Shaping a minibinder against cytochrome c5

A lysine stood out on this patch of cytochrome c5, as the only residue there expected to carry a full charge at neutral pH. It sat in a helical stretch beside a histidine, and the site continued across two loops, one bearing a valine and a leucine, the other a pair of prolines.

The target sequence was: AASAGGGARSADDIIAKHCNACHGAGVLGAPKIGDTAAWKERADHQGGLDGILAKAISGINAMPPKGTCADCSDDELREAIQKMSGL

The starting binder, 65 residues long, was: QRFRLKNEVQRHQVRTVLTSIRWIVRREGSISERALDEFVSALDSILSDYNKRVFLRRVDEIERQ

Structure prediction before any mutation:
């Protein structure tokens, strides 16, 4: 059937398609999904959730810009990061 | 050579990993064996023998650019 609701892309969909390959396994030091302590350490170095978001948008280390989700909005990326991090 | 993937999620996961590798190579000139092993391990559920050969060929191509 067609999409039940249609509408905004969910954080779960974004994570599955664009984030989980690296953040699920912690590739090259990527903070793992659910590892709030690792995300908090990253936040401390990058200026909180806003700083993490800024680096995700620009790309940092092995993470390409927006995790390759070129059409993700800032709010969609923020929600995905919050869901992965627990912050 | 094309990947033989089951769904759109797998396609995005492979694309993201290859883009990450390209990002690394463009800045550092190459990707270390340790880093490559981590990416391959992260895609273990996707990289059958066939897909792994395609994947590694793509990585070689990235490093040669």

Every structure and every verdict on binding here came from computation, and none from measurement.

In the starting model, the binder's first helix ran from target A16, K17 and H18 to the target loop spanning G59 to T68. Its second helix rested on target V27 and L28. Each variant was made from the best design so far, the baseline, and its replacements were carried forward only if it improved on that baseline.

The first variant carried Q13I, in the first helix, and was predicted to perform worse than the baseline. The glutamine had hydrogen-bonded to the backbone of target A16 and rested against A21. Isoleucine, with no polar group to offer, only grazed that region, and binder E8 also lost its salt bridge to target K17. The missing hydrogen bond was a plausible cause.

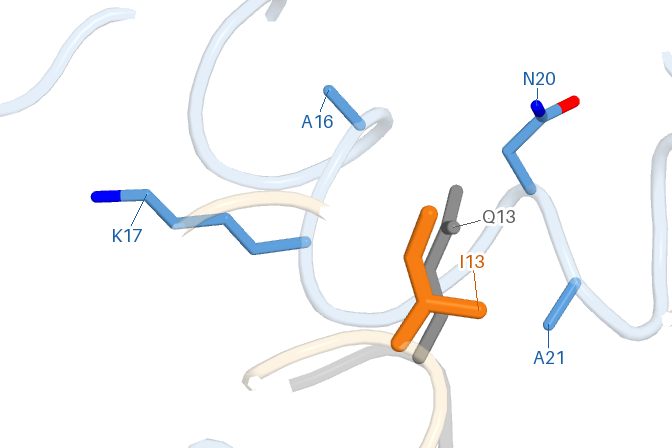
Binder Q13I is shown near target A16, K17 and A21, with the old side chain gray, the new one orange and target residues blue. The close-ups each come from a single predicted structure, whose polar contacts are dashed; the text counts only contacts that most of the models share.

For W23S, farther along that helix, the computed outcome was a wash. Tryptophan had covered target G59, A62, P64 and P65 and hydrogen-bonded to the N61 backbone, whereas serine hardly reached N61. The contacts did not explain why giving up so much cost so little.

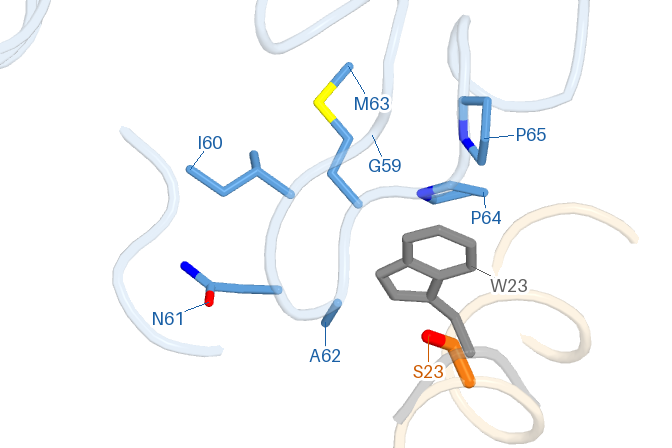
Binder W23S is shown beside the target loop from G59 to P65.

Applied together, S20A and W23F were predicted to be neutral for binding. Alanine traded the serine's hydrogen bond to the target A62 backbone for contact with P64. Phenylalanine lacked the tryptophan's bond to target N61 but still lay along the loop. The two effects may each have been small, or may have cancelled.

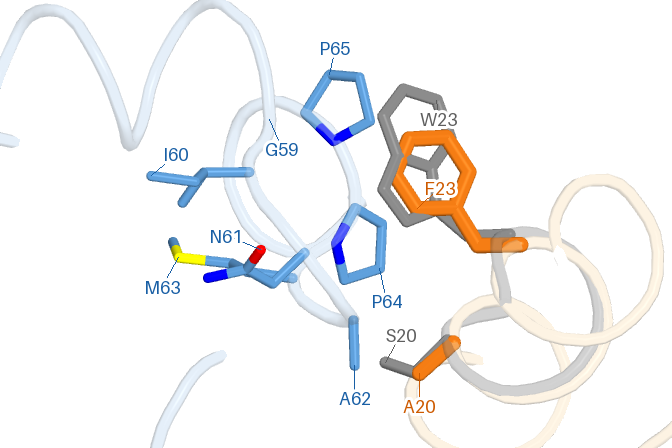
Binder S20A and W23F are shown with target N61, A62, M63, P64 and P65.

The H12W variant was expected to bind more tightly, and it became the baseline. Both histidine and tryptophan leaned on target K17 and H18 from the first helix, so the partners were unchanged. The larger ring probably offered more surface to the lysine's hydrocarbon stem and the neighbouring imidazole.

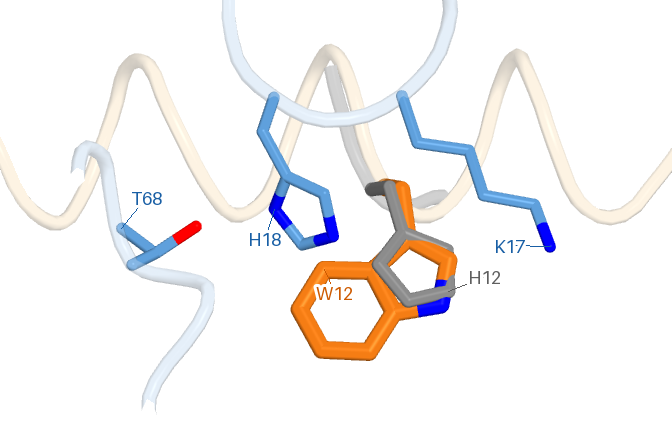
Binder H12W is shown with target K17, H18 and T68.

The V17I form, also altered in the first helix, performed worse in the model than this new baseline. Valine had only brushed target A21. Isoleucine settled against it, but binder V9 lost contact with target K17, suggesting that the added bulk shifted the helix.

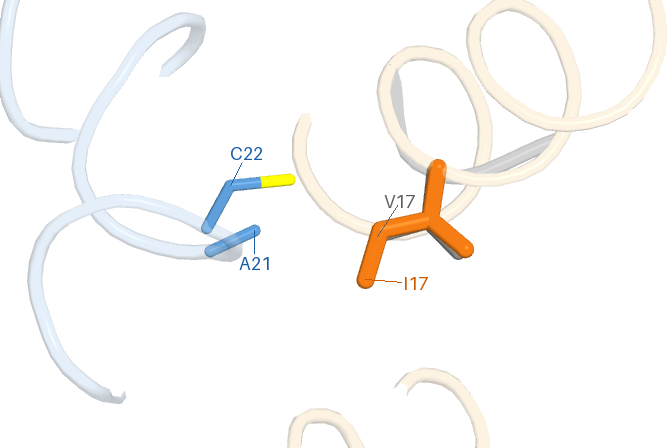
Binder V17I is shown near target A21 and C22.

The predicted outcome for T19S with R27K, both in the first helix, was no real change. Serine drew back from target P64 and T68, where threonine had nestled. Lysine preserved the arginine's hydrogen bond to the target N61 backbone, though not its packing. The pair appeared tolerable but was not kept.

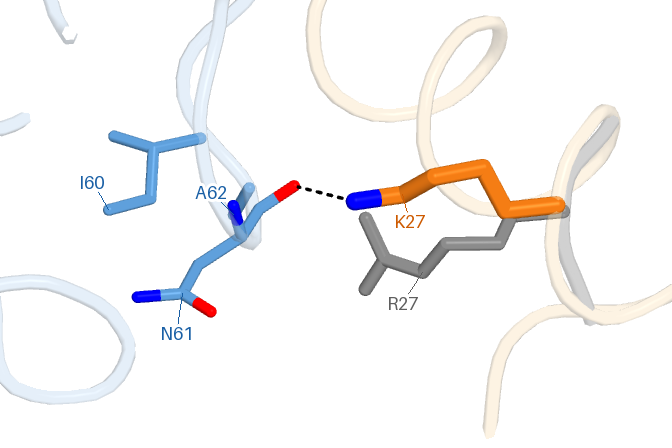
Binder R27K is shown with target I60, N61 and A62.

W12D was predicted to be detrimental to binding. Aspartate still met target K17 but no longer H18. Binder E8 and V9 also lost packing against that target helix, although binder Q13 gained some on target A21. An acid beside a lysine might sound attractive, yet charge apparently could not substitute for the ring's surface.

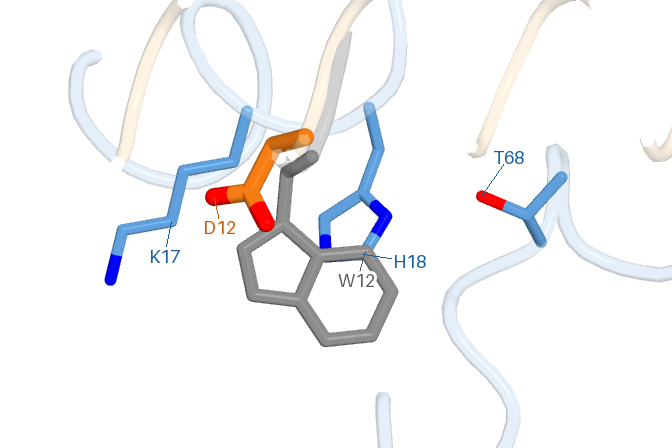
Binder W12D is shown with target K17, H18 and T68.

A variant combining E38K and F39W, in the second helix, was expected to bind more weakly. The glutamate's packing and backbone hydrogen bond at target L28 gave way to a lysine contact with V27. Tryptophan also left target L28, keeping V27, reaching C22 and hydrogen-bonding to the A21 backbone. Binder I24 picked up target L28, and binder L43 met target A21. Loosening the second helix's hold on that leucine may have outweighed these gains, but neither replacement was tested alone.

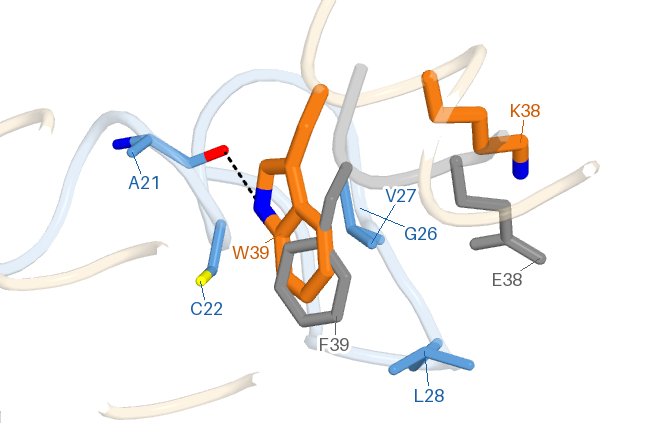
Binder E38K and F39W are shown with target A21, C22, V27 and L28.

The V9Q form was computed to fare worse than the baseline. Early in the first helix, valine had fitted against target A16 and K17, while glutamine only skimmed A16. Binder E8 lost its salt bridge and binder Q13 its backbone hydrogen bond to the target, so the compact valine may have helped seat its neighbours.

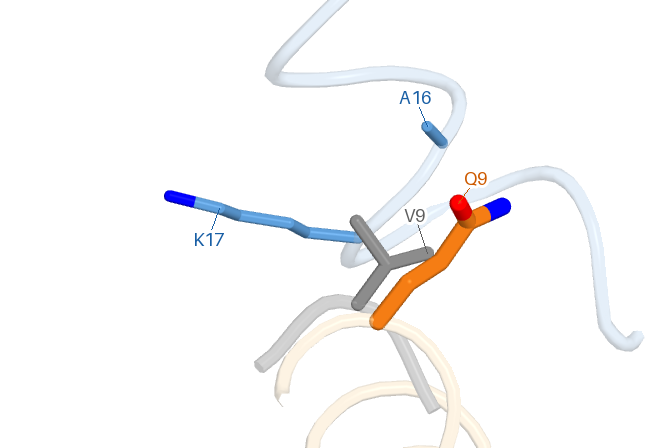
Binder V9Q is shown beside target A16 and K17.

For A35L, in the second helix, the modelled outcome was a large loss. Both side chains touched target L28, but with leucine present, binder F39 no longer did. The larger residue probably crowded a spot where alanine had left room for the ring.

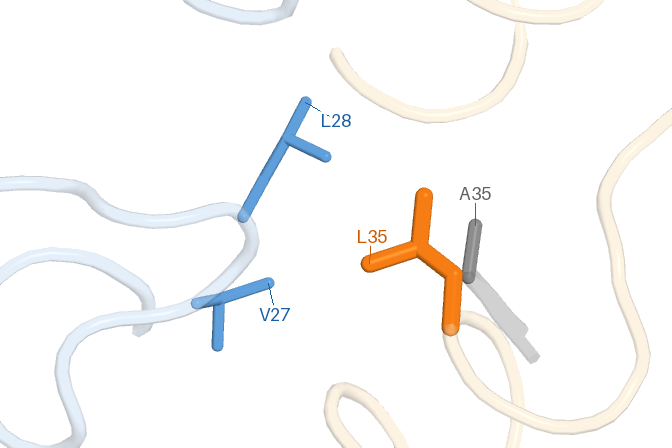
Binder A35L is shown with target V27 and L28.

V17M was predicted to harm binding. Methionine reached target A21 and C22, where valine had scarcely met A21, and binder Q13 gained contact with target A21 too. Those additions did not explain the loss. Since isoleucine had also fared worse here, the position may have had little room beyond a valine.

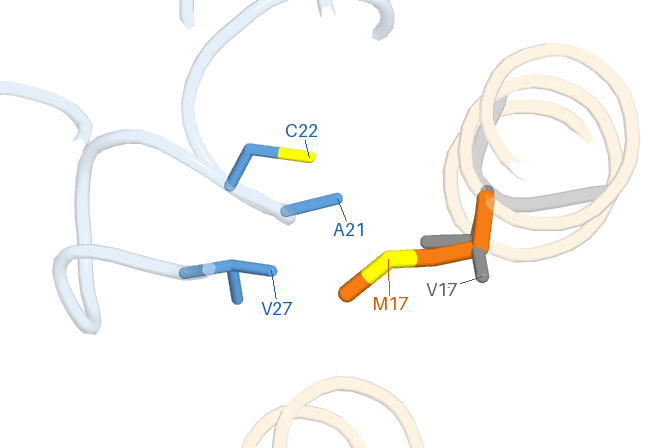
Binder V17M is shown near target A21, C22 and V27.

The T19A variant was expected to hold the target more tightly, and the replacement joined H12W in the baseline. Threonine had contacted target P64 and T68, and alanine kept only P64. A small nonpolar side chain may have suited the proline ring better than one with a hydroxyl, which is costly to remove from water. That would fit the lack of gain with serine, although serine had come paired with R27K.

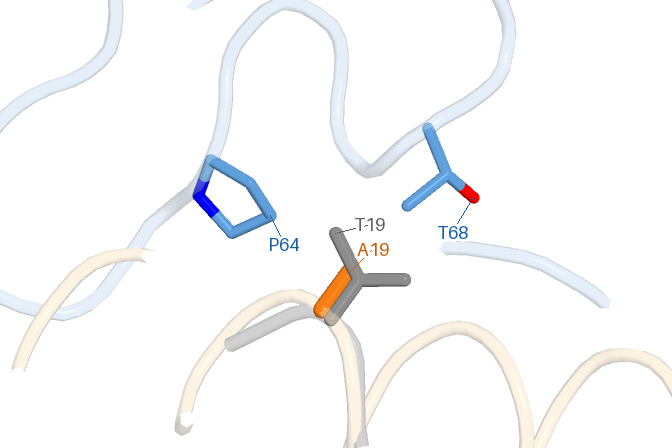
Binder T19A is shown with target P64 and T68.

The W12E form performed worse in the prediction than the updated baseline. Like aspartate, glutamate retained target K17 and lost H18. This time no other contacts changed, which strengthened the inference that spanning both target residues mattered.

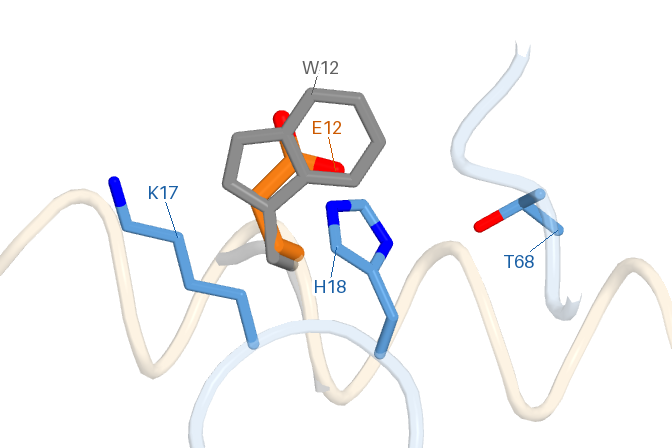
Binder W12E is shown with target K17, H18 and T68.

The computed outcome for S20L with F39V was a heavy loss. Leucine exchanged the serine's hydrogen bond to the target A62 backbone for contact with P64. Valine lost the phenylalanine's hold on target L28 and barely reached V27. Binder A19 shifted from target P64 to T68, while binder V9 and T16 lost packing on target K17 and T68, respectively. Crowding on one helix and a gap on the other could each have contributed.

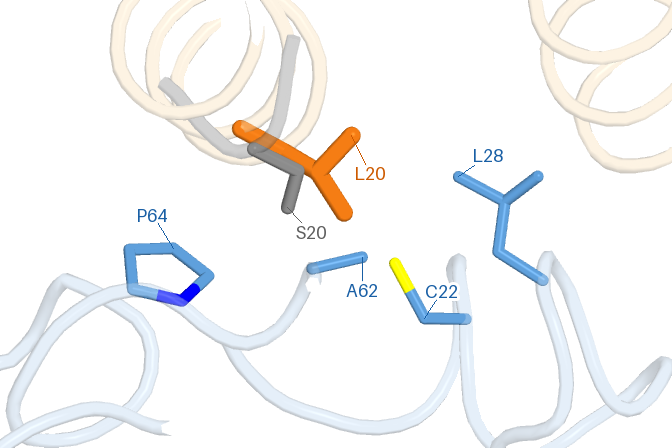
Binder S20L is shown among target C22, L28, A62 and P64.

Together, W12Y and N51D were predicted to leave binding about the same. Tyrosine spanned target K17 and H18 as tryptophan had, though binder T16 lost its packing on target T68. Binder position 51, in the third helix, had no lasting contact with the target in either form. Another large aromatic ring thus seemed acceptable at position 12.

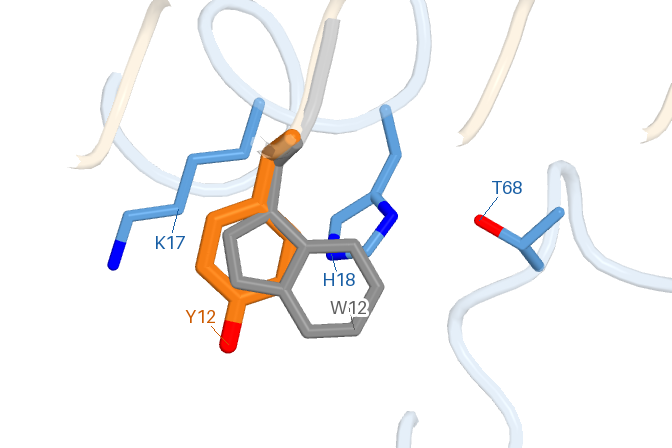
Binder W12Y is shown with target K17, H18 and T68.

The variant carrying R2H and T16V was expected to bind more tightly, and both replacements entered the baseline. Binder position 2, in a loop, made no consistent target contact before or after. In the preceding baseline, binder T16 had hydrogen-bonded to target T68 and the K17 backbone. Valine, similar in shape, gave up those bonds but stayed against target H18 and T68, and binder Q13 gained contact with target A21. Perhaps the bonds had not repaid the cost of burying a hydroxyl, though the pairing left the credit unassigned.

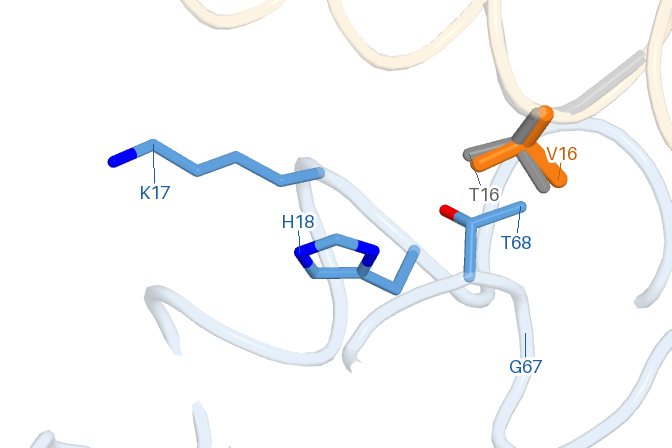
Binder T16V is shown with target K17, H18, G67 and T68.

The Q13R form was predicted to perform far worse than that baseline. Arginine still lay against target A21, which binder V16 now touched as well, but the hydrogen bond to the target A16 backbone was gone. Isoleucine had lost the same bond, suggesting that glutamine's reach and amide group particularly suited this spot.

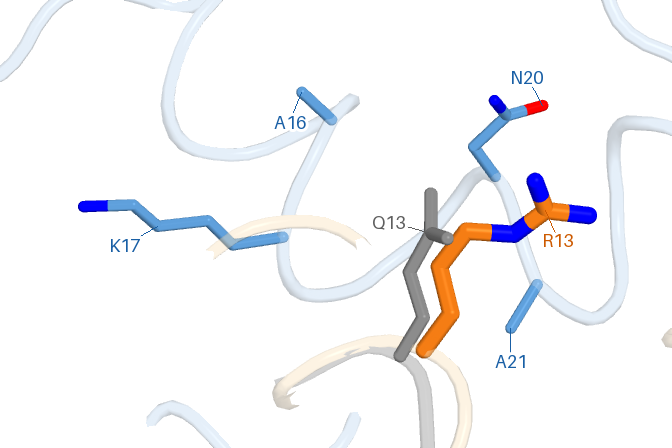
Binder Q13R is shown near target A16, K17, N20 and A21.

The best design overall therefore carried R2H, H12W, T16V and T19A. It was predicted to bind far better than the starting design, and its interface was modelled with confidence.

Its sequence was: QHFRLKNEVQRWQVRVVLASIRWIVRREGSISERALDEFVSALDSILSDYNKRVFLRRVDEIERQ

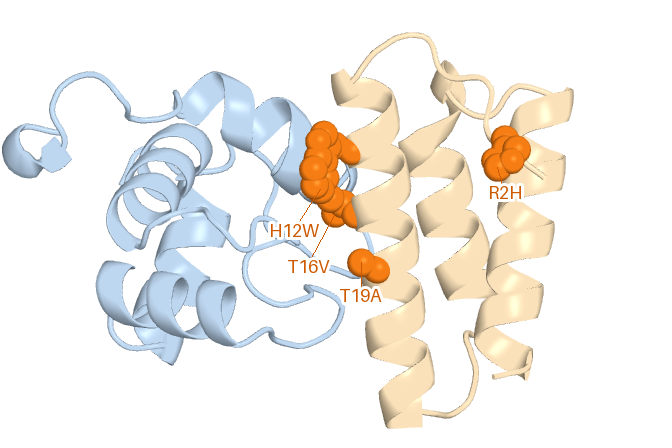
The whole final complex is shown with the target pale blue, the binder pale orange and the side chains that differ from the start as orange spheres.

So what did this target want from a binder? Along target A16, K17, H18 and A21, the predictions favored a compact nonpolar residue at binder position 9, a large aromatic ring at 12, and a glutamine at 13 to bond with the backbone. Toward target P64 and T68, they favored alanine at binder position 19 and valine at 16, the latter seen only alongside R2H. Binder S20, W23, I24 and R27 lined the loop around target N61 and A62, although positions 23 and 27 tolerated the replacements tried. Around target V27 and L28, the favored arrangement kept binder A35 small, with E38 and F39 beside it.

The predictions went against acids at binder position 12, against losing the glutamine at 13 or introducing one at 9, and against extra bulk at 17 or 35. They also disfavored both paired replacements that removed binder F39. Across this site, a side chain's fit seemed to matter more than how much of the target it touched.